# Varying a minibinder against the MRCK beta PH domain

The target is the PH domain of human serine/threonine-protein kinase MRCK beta.

Target sequence: GTAYKGHVKVPKPTGVKKGWQRAYAVVCDCKLFLYDLPEGKSTQPGVIASQVLDLRDDEFSVSSVLASDVIHATRRDIPCIFRVTASLLGAPSKTSSLLILTENENEKRKWVGILEGLQS

Starting binder: QNLPPGARVRIEMMRDGNFLIVTMEVEDRGKTVVMQRAIDLRLVSSARELMRNIREALRQAEEQILRELFQ

In silico complex, binder last:
Amino acid sequence: GTAYKGHVKVPKPTGVKKGWQRAYAVVCDCKLFLYDLPEGKSTQPGVIASQVLDLRDDEFSVSSVLASDVIHATRRDIPCIFRVTASLLGAPSKTSSLLILTENENEKRKWVGILEGLQS
Amino acid sequence: QNLPPGARVRIEMMRDGNFLIVTMEVEDRGKTVVMQRAIDLRLVSSARELMRNIREALRQAEEQILRELFQ
Repeated sequence: GTAYKGHVKVPKPTGVKKGWQRAYAVVCDCKLFLYDLPEGKSTQPGVIASQVLDLRDDEFSVSSVLASDVIHATRRDIPCIFRVTASLLGAPSKTSSLLILTENENEKRKWVGILEGLQS
Repeated sequence: QNLPPGARVRIEMMRDGNFLIVTMEVEDRGKTVVMQRAIDLRLVSSARELMRNIREALRQAEEQILRELFQ
């Protein structure tokens, strides 16, 4: 079942203007699904997840970030950002890293707590 | 956009629970980029709709792969 879900922000894709974009994240069945949310349109995820990470992977990690890690983030956002690193499904040699910005530090703590619980 | 001439493309699909996982791998001049998309099968009501979502997932993956290759 679903362990946690909610609205977050993630970096805009490579080659697009710098900044954050709206997204919806779902932790379910030891996987992290990310859904893009078009600006000003829907508050609900669509049919297609834009990223999927395998949280059972040996390389799975979650961490806070330093200002030097997120050079384009505002200073007030840095305490609300965490990084998830994990492999793609079915491809343990292919790791990916995702930066997630939460609304506030309390939401970051909730996400990190859930994700750290899956590491045990 | 169109993939570079000579690029090699692999597309794989696998079912994982309620999701169809679509993986696209493109190799071009020694550089390899892999992208995945997941389709929530609970939200798809027909074969026609499923094929529409598969095509869209592939289009999205290709677009992102091109951005990575041309970075």

Every structure and binding outcome here is computed rather than measured.

## 1. A38→M

Binder A38, in strand 3, rests against target F33 and makes a backbone hydrogen bond with target A49. Does A38→M favour binding or disfavour it?

The prediction strongly disfavours it. No reliable bound arrangement emerges, probably because the paired strands leave too little room for methionine. The starting binder remains the incumbent, the design to beat.

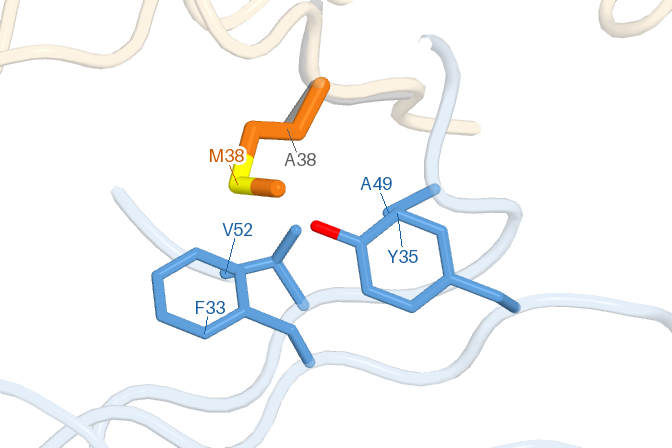
A38→M with target F33, Y35, A49 and V52, showing the old side chain in gray, the new in orange and the target in blue. Only one of the repeated predictions is pictured each time, with dashes for its possible hydrogen bonds; only those that persist from model to model count as bonds in the text.

## 2. N53→R

N53, in the binder's helix, lies against target V47. Should N53→R be avoided?

Not necessarily; it is predicted to be neutral. Arginine keeps that contact, and small additions elsewhere bring no clear benefit. The incumbent stays.

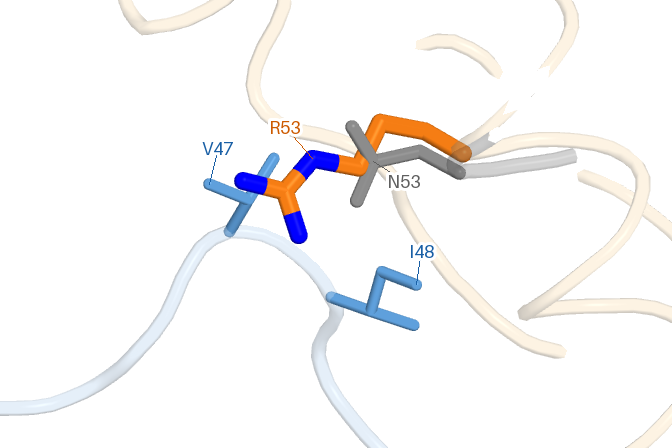
N53→R beside target V47 and I48.

## 3. E68→S

Binder E68, late in the helix, grazes target T14. On a budget that covers only improvements, does E68→S qualify?

It doesn't; predicted binding is flat. Serine makes no lasting target contact, suggesting that the original touch matters little.

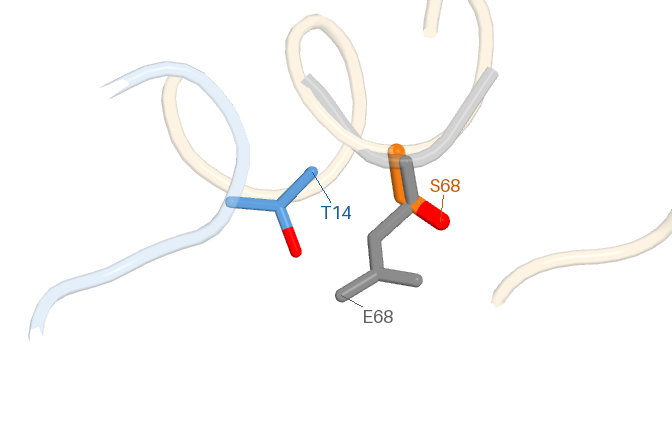
E68→S near target T14.

## 4. M14→I and I39→L

Binder M14, in strand 1, leans on target L89, while I39, in strand 3, skims target V47 and I48. Do M14→I and I39→L impair binding?

Yes, modelled binding is badly impaired. L39 settles against both its neighbours, I14 only brushes target G90, and binder Q36 loses its packing against target L89. Neither replacement can be blamed alone.

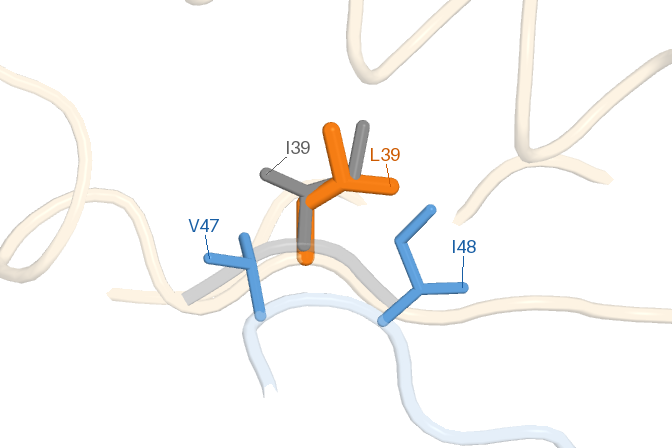
I39→L with target V47 and I48.

## 5. E12→D and M14→R

In binder strand 1, E12 has no stable target contact and M14 meets target L89. Judge the mutant with E12→D and M14→R: does binding drop?

No, predicted binding climbs slightly, and this mutant becomes the incumbent. D12 stays unengaged and R14 merely grazes target G90, so the contacts do not explain the gain.

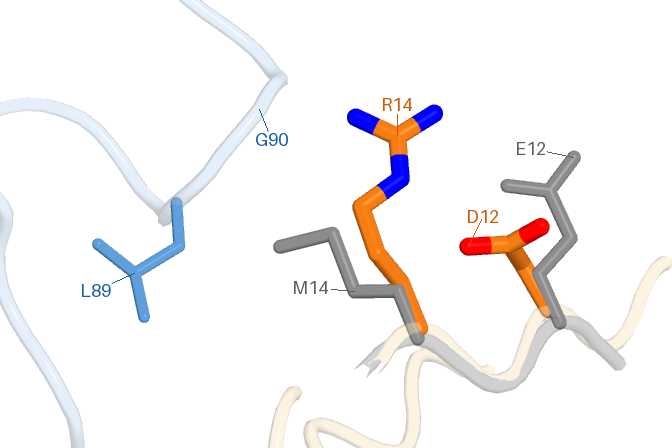
M14→R and E12→D with target L89 and G90.

## 6. D40→W

D40, in binder strand 3, bonds backbone to backbone with target V47. Does D40→W favour binding or disfavour it?

It heavily disfavours predicted binding. The bond survives, but binder V34, Q36 and Q71 lose packing against target K94, L88 and T14, respectively. The bulky ring may shift how the binder sits.

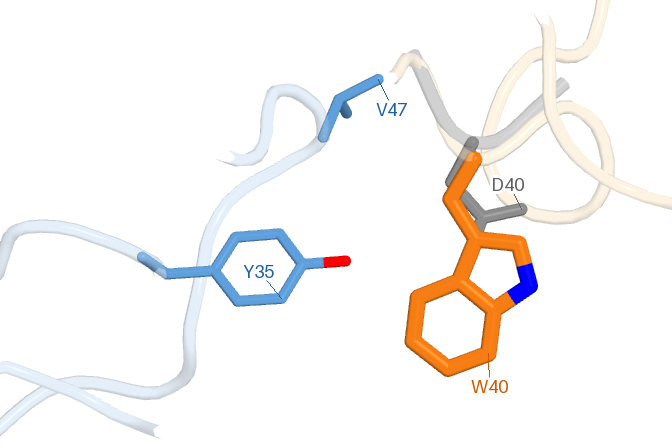
D40→W with target Y35 and V47.

## 7. F19→V and I39→R

Binder F19, in strand 2, sits against target F33, and I39 lightly touches target V47 and I48. Should F19→V with I39→R be avoided?

Not necessarily; the computed effect is neutral, and the incumbent stays. V19 contacts target K31, F33 and L89, while R39 meets target V47. Binder D16 switches its salt bridge from target K31 to R56, so gains and losses may cancel.

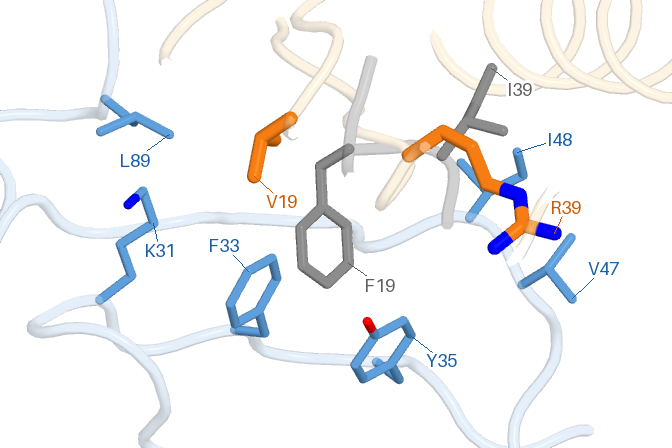
F19→V and I39→R among target K31, F33, Y35, V47, I48 and L89.

## 8. V34→W and E56→Y

Binder V34, in strand 3, contacts target L88 and K94, and helical E56 contacts target I48. If only improvements are worth making, does V34→W with E56→Y qualify?

It doesn't; predicted binding falls steeply. Both keep their partners and W34 adds target A91, but binder Q36 loses packing against target L88 and L89. Tryptophan may crowd that loop, though its effect is not isolated.

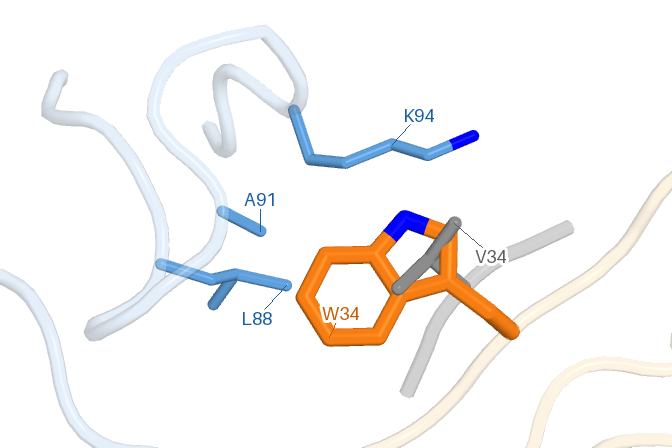
V34→W with target L88, A91 and K94.

## 9. F19→L and R67→M

Binder F19 meets target F33, while helical R67 skims target P13, T14 and V16. Do F19→L and R67→M impair binding?

Yes, modelled binding is impaired. L19 contacts target K31 and F33, and M67 contacts target P13 and V16. The cost may lie elsewhere: binder D16 loses its salt bridge to target K31, and binder I21 its packing against target L89.

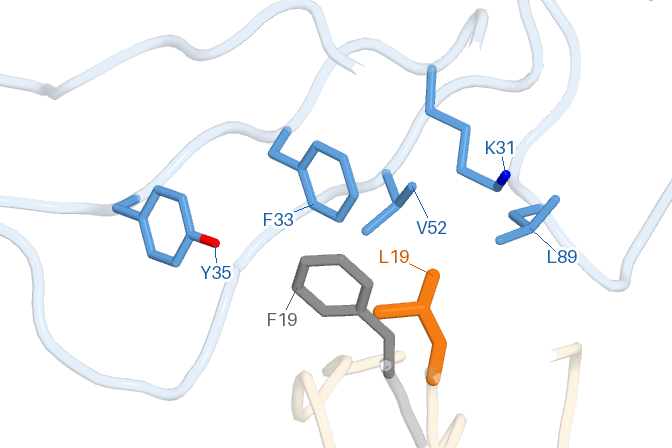
F19→L among target K31, F33, Y35, V52 and L89.

## 10. Q36→N and N53→A

Binder Q36, in strand 3, lies against target L88 and L89, hydrogen-bonding to the latter's backbone. Binder N53 contacts target V47. Judge Q36→N with N53→A: does binding drop?

No, it holds steady in the prediction, and the incumbent stays. N36 bonds to the backbones of target V52 and L89, while A53 gives up target V47 and just brushes I48. These changes may offset each other.

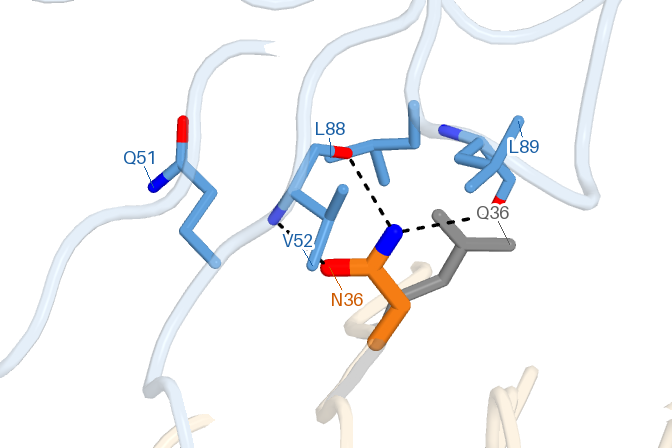
Q36→N with target Q51, V52, L88 and L89.

## 11. F19→Y and V34→K

Binder F19 rests on target F33, and V34 on target L88 and K94. Do F19→Y and V34→K favour binding or disfavour it?

They sharply disfavour computed binding. Y19 keeps its partner, but K34 retains only target L88. Repulsion from the positively charged target K94 is plausible, although the tyrosine could also contribute.

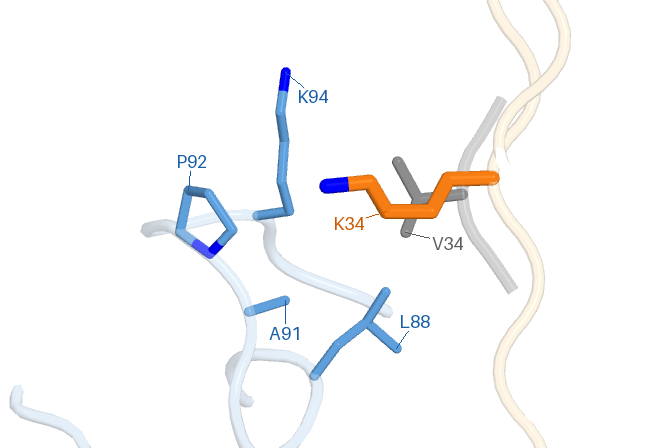
V34→K with target L88, A91, P92 and K94.

## 12. Q36→N

The incumbent's Q36 still touches target L88 and L89 and bonds to the L89 backbone. Should Q36→N on its own be avoided?

No, it boosts predicted binding and joins the incumbent. The shorter amide apparently fits well between the backbones of target V52 and L89, bonding to both while staying against L88. This suggests that N53→A masks the benefit in mutant 10.

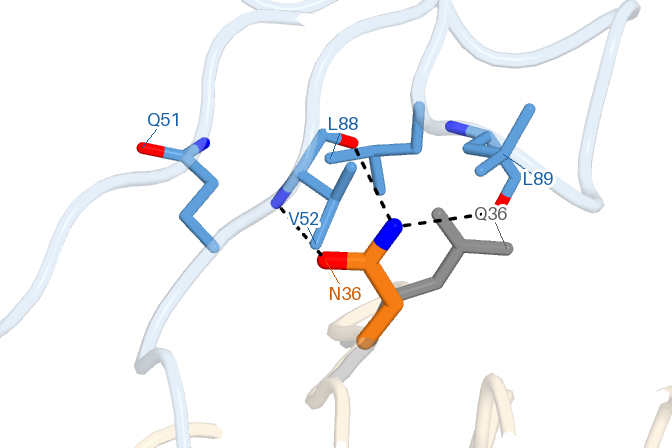
Q36→N beside target Q51, V52, L88 and L89.

## 13. T23→K and Q60→W

Binder T23, in strand 2, grazes target L89, G90 and A91, and helical Q60 grazes target I48. With funds only for improvements, does T23→K with Q60→W qualify?

It doesn't; expected binding goes far down. K23 bonds to the backbone of target G90, and W60 brushes target D36. These contacts leave the loss unexplained.

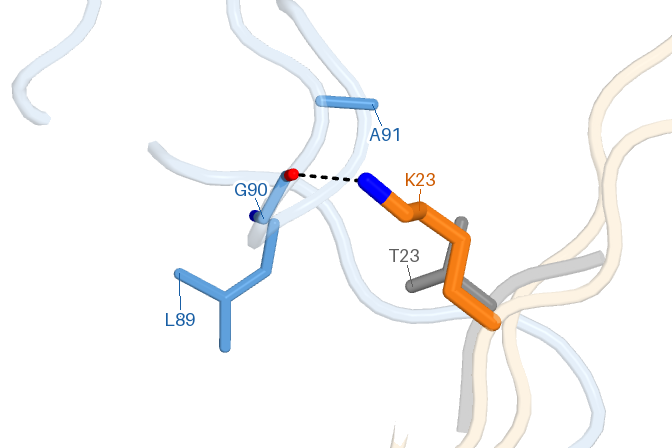
T23→K with target L89, G90 and A91.

## 14. F19→V and R37→T

Binder F19 contacts target F33. R37, in binder strand 3, lies along target I48 and S50 and bonds to the S50 backbone. Do F19→V and R37→T impair binding?

Yes, severely, according to the prediction. V19 keeps its partner, but T37 makes only glancing contacts, and binder D40 loses its backbone bond to target V47. Since mutant 7 tolerates F19→V, losing the long arginine is the likelier cause.

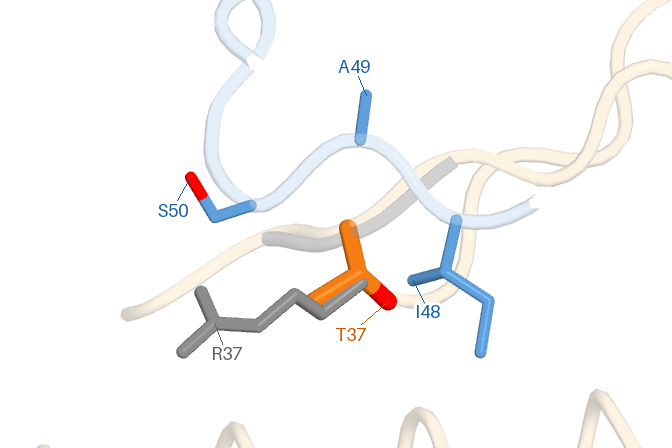
R37→T with target I48, A49 and S50.

## 15. F19→W and N53→H

Binder F19 and N53 touch target F33 and V47, respectively. Judge F19→W with N53→H: does binding drop?

Yes, predicted binding drops slightly. Both contacts persist and W19 also reaches target Y35, so the contacts offer no clear reason.

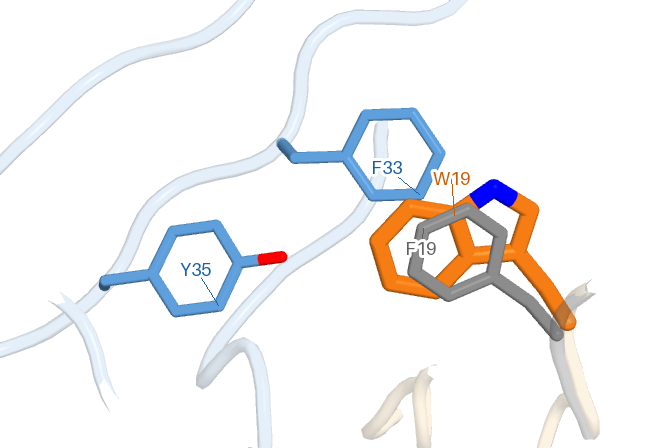
F19→W with target F33 and Y35.

## 16. T23→S and D40→Y

Binder T23 skims the target loop from L89 to A91, and D40 pairs with the backbone of target V47. Do T23→S and D40→Y favour binding or disfavour it?

They strongly disfavour modelled binding. S23 has no lasting target contact, while Y40 keeps the backbone bond. Together with mutant 6, this suggests that position 40 tolerates aromatic rings poorly, though serine may share the blame.

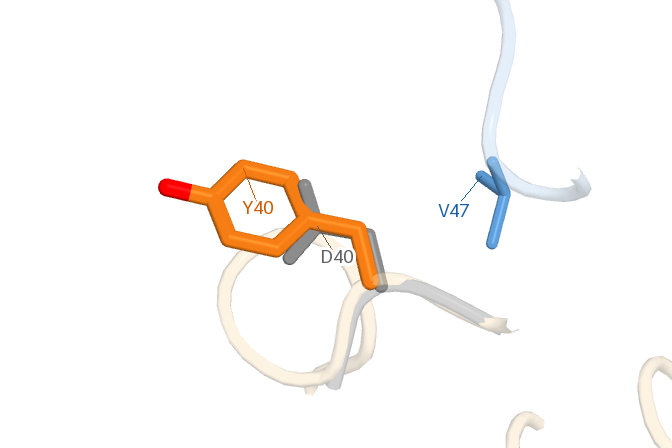
D40→Y beside target V47.

## 17. T23→V and Q64→I

Binder T23 lightly touches target L89, G90 and A91, while helical Q64 has no regular target partner. Should T23→V with Q64→I be avoided?

Not necessarily; the pair is predicted to be neutral, and the incumbent stays. V23 settles against target G90 and I64 grazes target P13, apparently adding little.

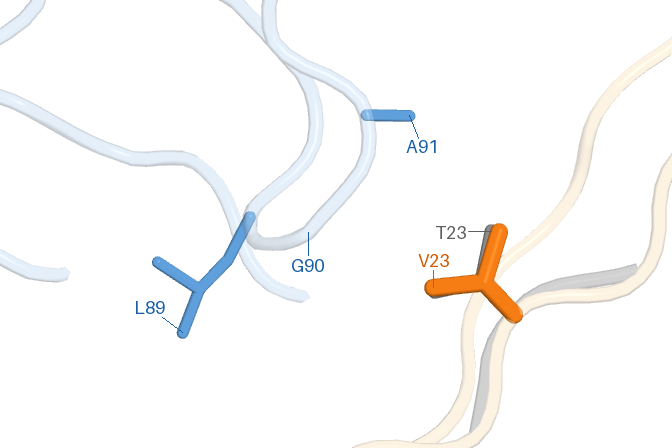
T23→V with target L89, G90 and A91.

## 18. M35→K and A61→L

Binder M35, in strand 3, brushes target L88, and helical A61 makes no stable target contact. If the budget allows only improvements, does M35→K with A61→L qualify?

It qualifies; predicted binding goes up, and both enter the incumbent. The target contacts are unchanged and do not explain why. Better packing within the binder is one possibility.

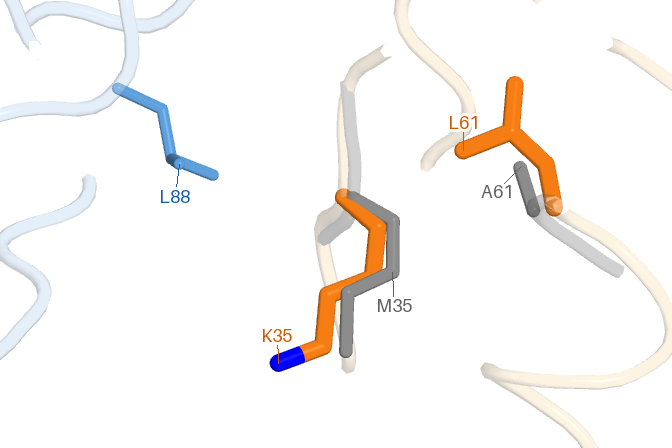
M35→K and A61→L with target L88.

## 19. R37→W and A38→W

Binder R37 engages target I48 and S50, while A38 meets target F33 and pairs with the A49 backbone. Do R37→W and A38→W impair binding?

Yes, predicted binding is greatly impaired, and no trustworthy complex emerges. Two large rings probably obstruct strand pairing, consistent with A38→M.

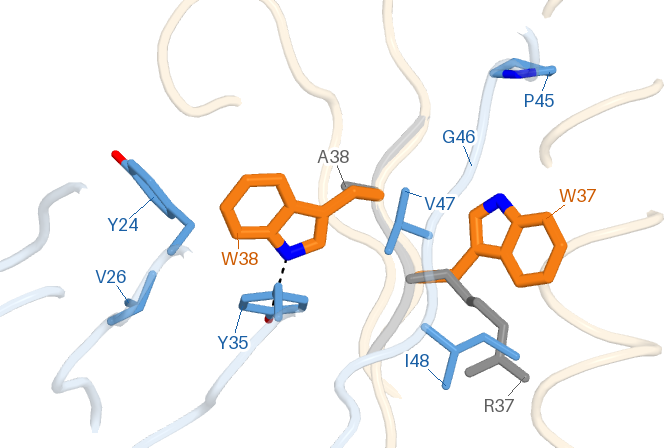
A38→W and R37→W, with the old binder overlaid on the new pose, among target Y24, V26, Y35, P45, G46, V47 and I48.

## The best design

Mutant 18 is the overall best, carrying E12→D, M14→R, M35→K, Q36→N and A61→L. It is predicted to bind far better than the start, with a confidently modelled interface.

Final binder: QNLPPGARVRIDMRRDGNFLIVTMEVEDRGKTVVKNRAIDLRLVSSARELMRNIREALRQLEEQILRELFQ

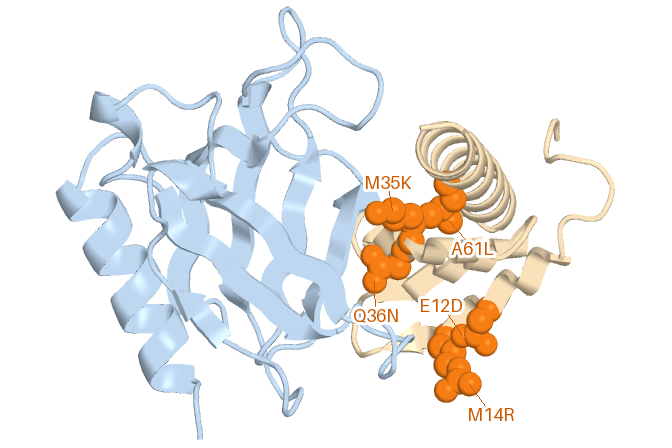
The final complex, with the target pale blue, the binder pale orange and side chains that differ from the start as orange spheres.

## What this target wants

The predictions favour a binder whose strand 3 pairs with the target backbone, through binder A38 to target A49 and binder D40 to target V47. Along that strand they prefer compact valine at 34, asparagine at 36 to bridge target V52 and L89, arginine at 37 to reach target I48 and S50, small alanine at 38 and aspartate at 40.

Around it, the favoured binder covers target F33 and L89 with hydrophobic F19 and I21, and its helix covers target V47 and I48. Binder position 53 seems to need enough length to reach V47.

The predictions argue most clearly against bulk at binder position 38 and aromatic rings at 40. Paired replacements also caution against tryptophan or lysine at 34 and against shortening R37. Extra contacts alone do not reliably improve predicted binding.